Substitutions in a nanobody against a Bacillaceae Mrr domain protein

The target was a type IV restriction endonuclease Mrr domain-containing protein from Bacillaceae.

Target sequence: MEELRQSSINQIDQMNGRQFEEYSSSLYESLGYHTEVTKESGDFGADLILKNNDETIIVQAKRYSNKVSIQAVQEIVAAKGFYSANHAWVVTNNYFTAPARKLADANDVLLLDRDLLIKLSAQVNRQNTQRPTKLEQSSL

Starting nanobody, numbered sequentially rather than by an antibody scheme: QVQLQESGGGLVQAGGSLRLSCAVSGISADILVMYWYRQAPGKQRELVAIIIFERGTAYADSAKGRFTISRDNTKNTVYLQMDNLKPEDTAVYYCNAERNGRNYWGQGTQVTVSS

Backbone model:
């Protein structure tokens, strides 16, 4: 766990914004979502579209050296309306400001900060390293 | 306010099964990131399983292939189905939830697997 956690931190911190968006997409596919990475970031504030049978989740991925502010939450709220998505997420390699967290709660936005991202990445990496299985098989 | 209540623990023979439940009140469970942790006597608490929304799941190596996390949104409840239990699975199991910097813990339920 600690070794995988350390590796995930190092990988994430070295990525540019596009690499981070694609990394996040790969992570969510390993968790069982179908994902699309948009080529035109900033299209109404969504970078990723996650889908399963009955729901659409729009995601904005932010690779920042500083905490993510309310602007990212404002953007994904607008995107949620535009795409008629069921859920909206903002994902970062960093943390969120207190105002961003308050705005996200008020608008049903899930914030995946550095700690949660590392936690998810460590579990997914161990699954892929030990056994090439779909997440559905792992979640039996 | 928000409360998590575990149930379903108990004594079971090796090779047996148990289903743990985590009833959530005060918030819809489907907007939370939900976890199962466990802590054996004298050991550090360890992550067992994660569920994010309906289908985003991940497992610790010790749980893969034997444990399944799931949720039933009509009951606002998260489950841990534990199959092929081993004595080393003996621990207090904790339900944990987080959303946007807020964190909630249940009180724990004891699982004891006898050989």

All structures and binding effects described here were computed, and none was measured.

Round 1 made E54->G in the binder's CDR2, where the glutamate had sat near the like charge of target E55. Predicted binding was on a par with the starting design, which remained the baseline. The G54 backbone hydrogen-bonded to target Y33 and N52, but these bonds and the relief of repulsion apparently brought no net benefit.

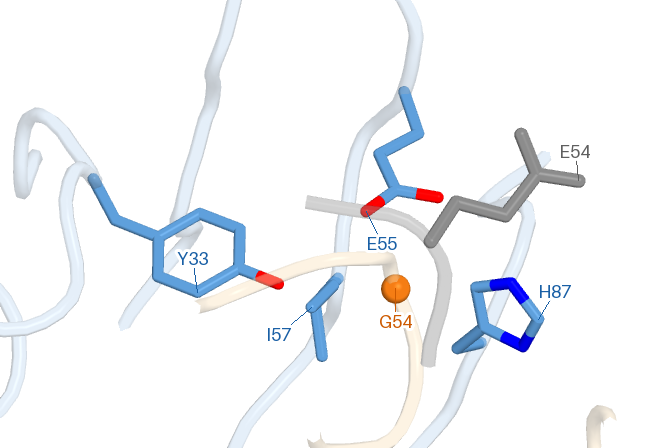
E54->G near target Y33, E55, I57 and H87, with the old binder laid onto the new pose, the old side chain gray, the new residue orange and target residues blue. Only one of the repeated predictions is pictured each time, with dashes for its possible hydrogen bonds; some don't hold up in repeat predictions, and the text doesn't count them.

Round 2 combined G56->I and Y59->H in CDR2 with R102->K in CDR3. G56 had grazed target L31 and Y33, Y59 had grazed target Q123 and Q127, and R102 had formed a salt bridge with target D105. The nanobody ended up a weaker predicted binder. I56 packed against target L31, Y33 and W89, H59 stayed peripheral, and K102 kept the bridge. Binder R99 lost its hydrogen bond to the target V109 backbone, but the contacts otherwise did little to explain the decline.

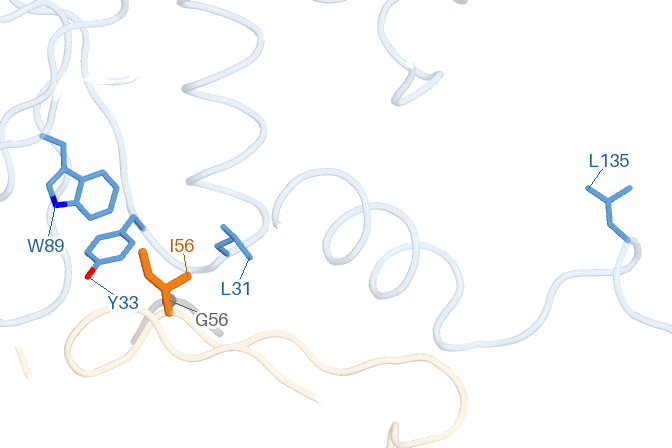
G56->I with target L31, Y33 and W89.

Round 3 paired T57->D in CDR2 with R99->Y in CDR3. T57 had lightly touched target L31, while R99 had bridged to target D105 and bonded to the V109 backbone. The pair reduced predicted affinity. No reliable pose emerged, so the loss of a positive charge beside an acidic patch was only a possible cause.

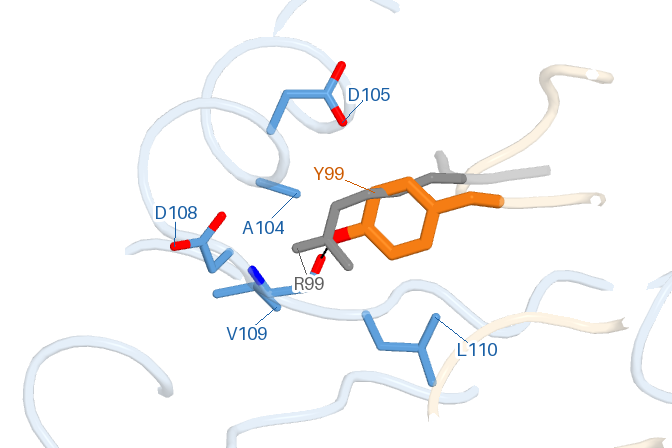
R99->Y with target D105, D108 and V109.

Round 4 tried Y35->R in CDR1, replacing a ring that had rested against target K119. With this substitution, affinity was expected to fall sharply. The complex could not be modelled with confidence, though an arginine beside that lysine would plausibly be repelled.

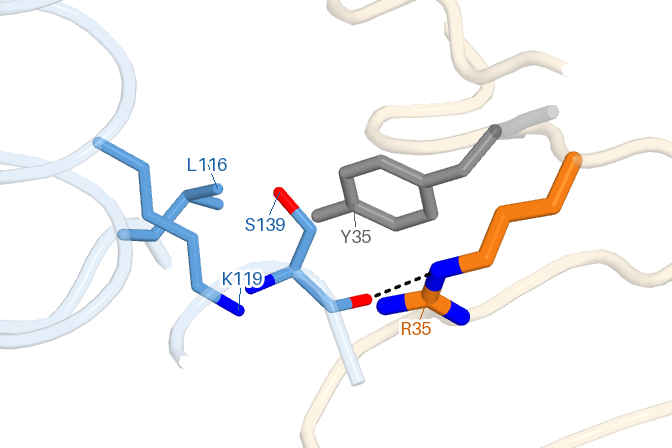
Y35->R with target L116 and K119.

Round 5 made R55->E in CDR2 and E98->Q and R102->F in CDR3. R55 had packed against target N52, and E98 and R102 had formed salt bridges with target K119 and D105, respectively. Predicted affinity was severely compromised. The pose was uncertain. Removing both charge pairs may have mattered, but no single substitution could be blamed.

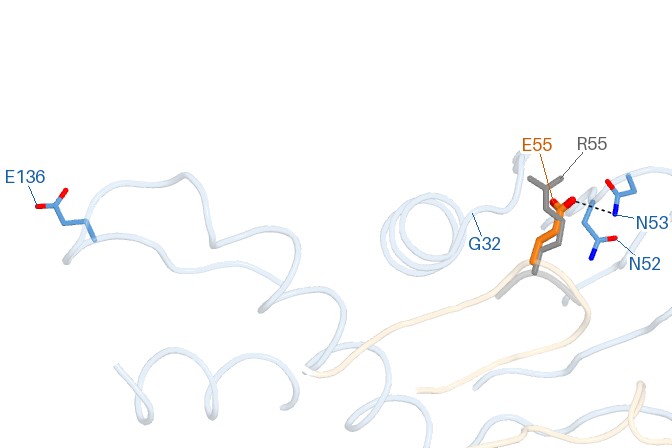
R55->E with target G32, N52 and N53.

Round 6 joined E54->G with R55->G, removing the CDR2 side chains beside target E55 and N52. The computed result was a gain in binding, and this variant became the baseline. The backbones of binder G54 and F53 bonded to target N52 and Y33, respectively, while G55 made only glancing contact. Since E54->G alone had been neutral, R55->G appeared to make the difference in this pairing, perhaps by letting the loop turn more easily against the target.

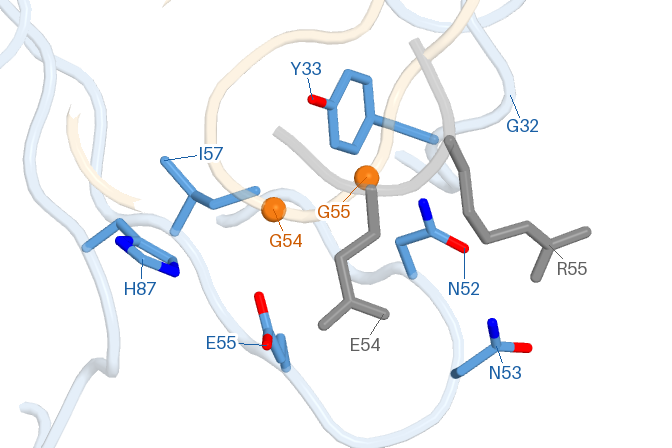
E54->G and R55->G with target Y33, N52 and E55.

Round 7 tested G55->L, where the glycine had just brushed target Y33 and N52. Swapping in leucine left a weaker binder in the prediction. L55 packed against target D54 and made a backbone hydrogen bond to target E55, but binder G54 lost its bond to target N52 and binder I52 its packing on target Y33. A side chain here seemed to unsettle its neighbours.

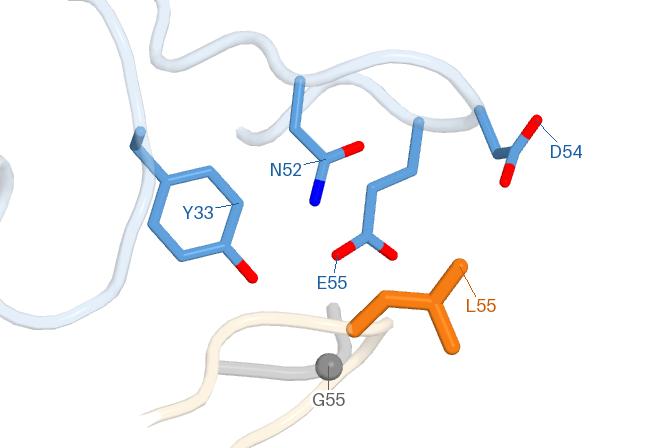
G55->L with target Y33, N52, D54 and E55.

Round 8 made G56->A and Y59->F in CDR2. In this baseline the G56 backbone bonded to target Y33, and Y59 skimmed target Q123 and Q127. The substitutions lowered modelled affinity. A56 traded its hydrogen bond for packing on target L31 and Y33, and binder T57 lost its backbone pairing with target L31. F59 sat much as the tyrosine had, making alanine the likelier cause, though it was not tested alone.

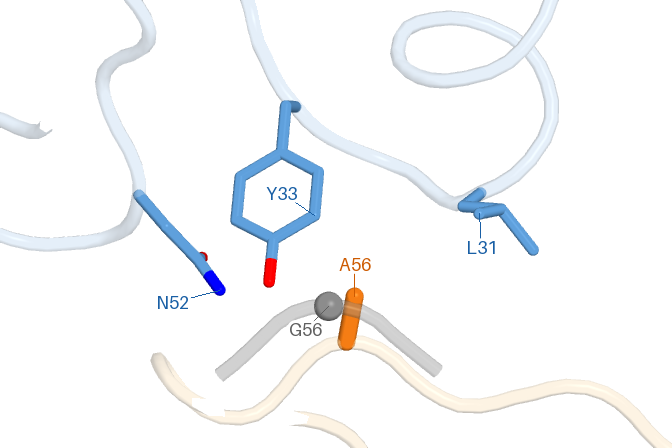
G56->A with target L31, Y33 and N52.

Round 9 combined G54->R, G56->L and R99->K. The glycines had bonded to target N52 and Y33, and R99 had bridged target D105 and D108 while bonding to the D105 backbone. Affinity was predicted to decrease greatly. R54 and K99 hardly touched the target, and L56 packed on target L31 without the backbone bond. Both CDR2 and CDR3 had apparently loosened.

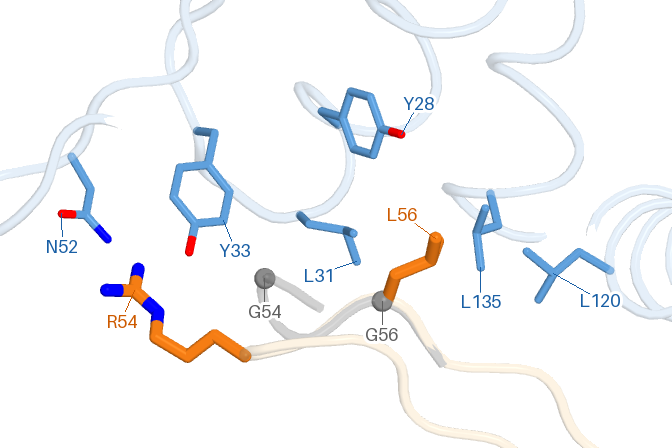
G54->R and G56->L near target L31, Y33 and N52, with the old binder laid onto the new pose.

Round 10 made I31->L in CDR1 and I52->L and A58->T in CDR2. I31 had leaned on target D108, I52 had packed on target Y33 and W89, and A58 had scarcely reached target L31 and Q123. Predicted affinity improved, and all three entered the baseline. Binder L31 stayed on target D108, L52 shifted to target L120, and T58 packed against target L31 and Q123 and hydrogen-bonded to Q127. Binder V33 also gained contact with target L110. A closer fit along the target's helices probably helped, though the contributions could not be separated.

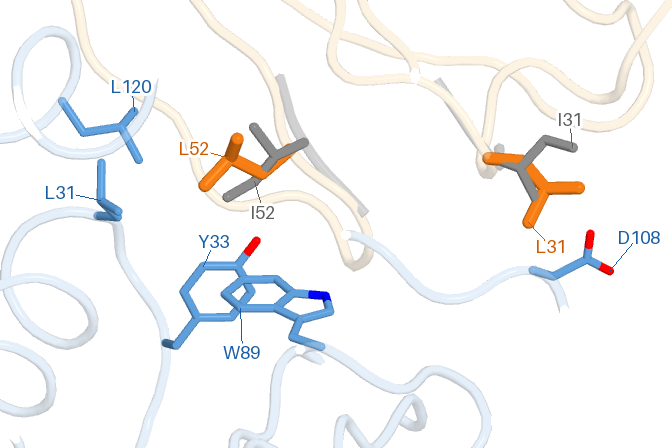
I52->L and I31->L with target Y33, W89, D108 and L120.

Round 11 tested R99->Y alone, replacing the arginine that bridged target D105 and D108. The result was a large loss of predicted binding relative to the baseline. Y99 packed against and hydrogen-bonded to target D105, but the salt bridges were gone, and binder V33 came off target L110. A neutral ring seemed a poor replacement for a charged group that could span both carboxylates.

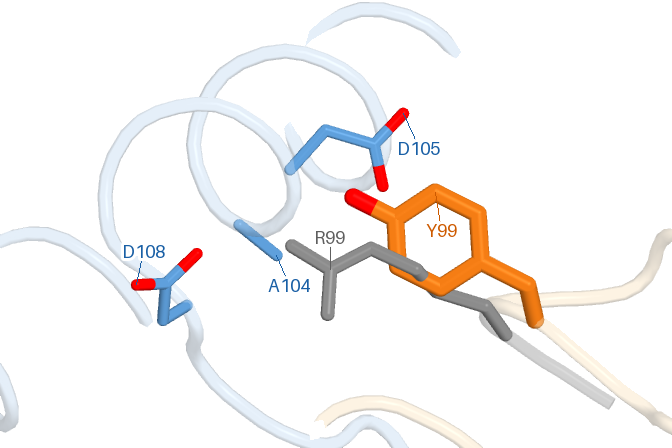
R99->Y with target A104, D105 and D108.

Round 12 made F53->Y in CDR2, where the ring had lain against target W89 and L110 and the backbone had bonded to target Y33. The variant was predicted to bind much like the baseline and was not kept. Y53 made the same contacts, suggesting that the hydroxyl added little.

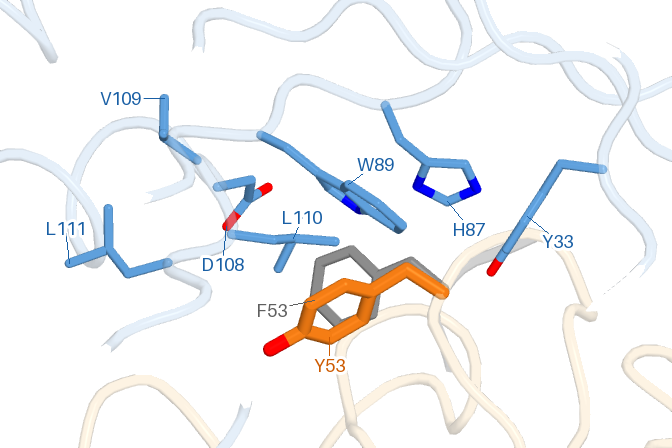
F53->Y with target Y33, W89 and L110.

Round 13 tried F53->Q, removing that ring from target W89 and L110. The substitution enhanced predicted affinity and joined the baseline. Q53 kept the backbone bond to target Y33, packed on target H87 and L110, and hydrogen-bonded to target W89, against which binder L52 now also packed. These gains apparently outweighed a new approach of binder D30 to the like charge of target E55.

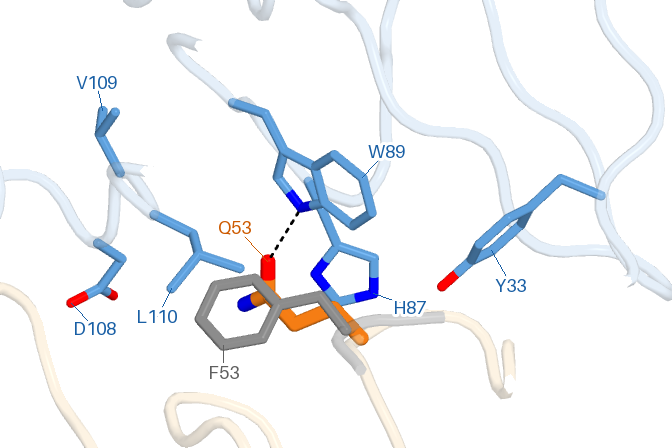
F53->Q with target Y33, H87, W89 and L110.

Round 14 made G54->R, T57->L and T58->R in CDR2. G54 and T57 had made backbone bonds to target N52 and L31, and T58 had rested on target L31 and Q123. With these changes, affinity was expected to decrease. Both backbone bonds survived, R54 formed a salt bridge with target E55, and R58 bonded to target S30 and Q127. Binder L47 and I50 came off target K119, but the contacts gave no clear explanation for the loss.

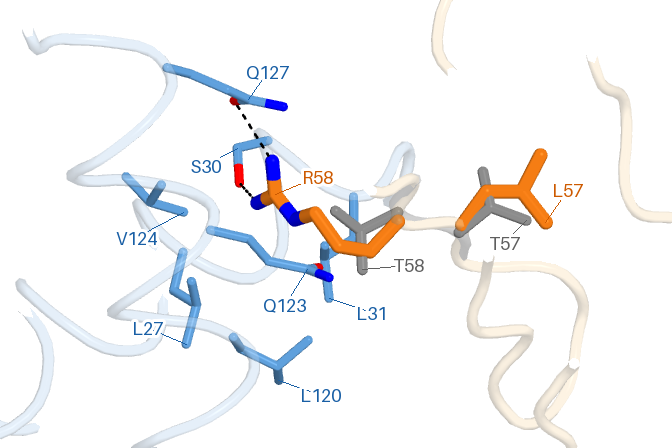
T58->R and T57->L with target S30, L31, Q123 and Q127.

Round 15 made A29->V and L32->W in CDR1 and N103->D in CDR3, all at positions without steady target contact. Predicted affinity was essentially unaltered, and the baseline stood. The new residues also stayed clear of the target, which probably explained the tolerance. Binder L47 and I50 again left target K119, so that change alone seemed to cost little.

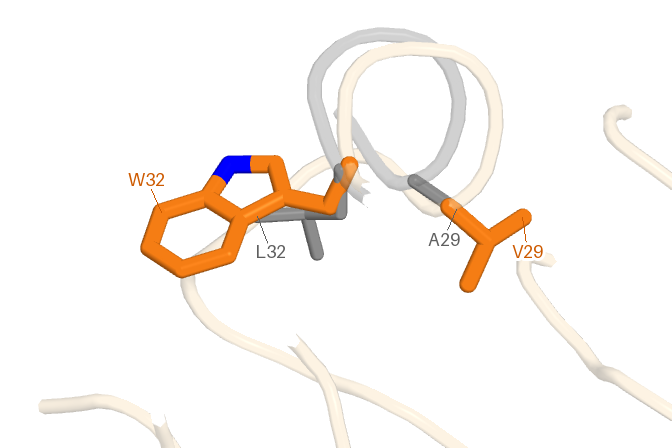
A29->V and L32->W, with no target residue near enough to draw.

Round 16 combined L52->Y, G56->S and Y59->F in CDR2. L52 had packed on target W89 and L120, G56 had bonded to target Y33, and Y59 had grazed target Q123 and Q127. Computed binding fell far below the baseline. No dependable pose was found, so crowding at position 52 and a disturbed backbone at 56 remained conjectures.

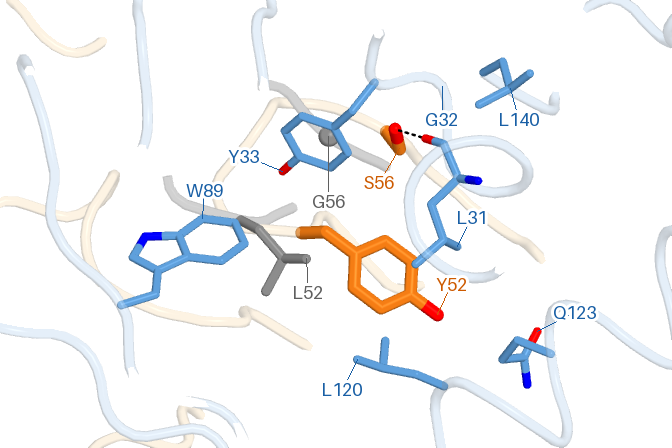
L52->Y and G56->S with target L31, Y33, W89 and L120.

The best design came from round 13 and carried I31->L, I52->L, F53->Q, E54->G, R55->G and A58->T. It had a confidently modelled interface and was predicted to bind far better than the starting nanobody.

Final sequence: QVQLQESGGGLVQAGGSLRLSCAVSGISADLLVMYWYRQAPGKQRELVAIILQGGGTTYADSAKGRFTISRDNTKNTVYLQMDNLKPEDTAVYYCNAERNGRNYWGQGTQVTVSS

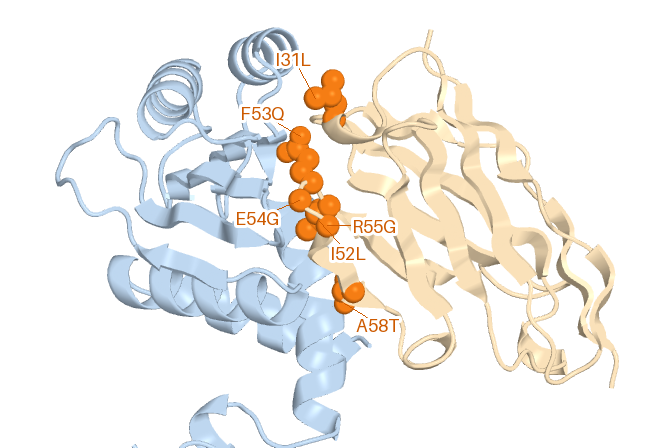
The final complex, with the target pale blue, the binder pale orange and side chains that differ from the start as orange spheres.

The predictions favored a binder whose CDR2 backbone hydrogen-bonded to target L31, Y33 and N52, with glycines at 54 to 56. Glutamine at 53 suited target W89 better than either aromatic residue did. Leucine at 52 and threonine at 58, adopted together with leucine at 31, supplied compact packing around target L120 and Q123. In CDR3, the favored arrangement had arginine at 99 spanning target D105 and D108, supported by binder N100 and R102 at target D105. In CDR1, tyrosine at 35 lay against target K119.

The predictions argued against arginine at 35, leucine at 55 and tyrosine at 99, each tested alone. Every variant with a side chain at 56, arginine at 54, lysine at 99, or a replacement for binder T57, Y59 or R102 also fared worse, although those substitutions only ever came alongside others.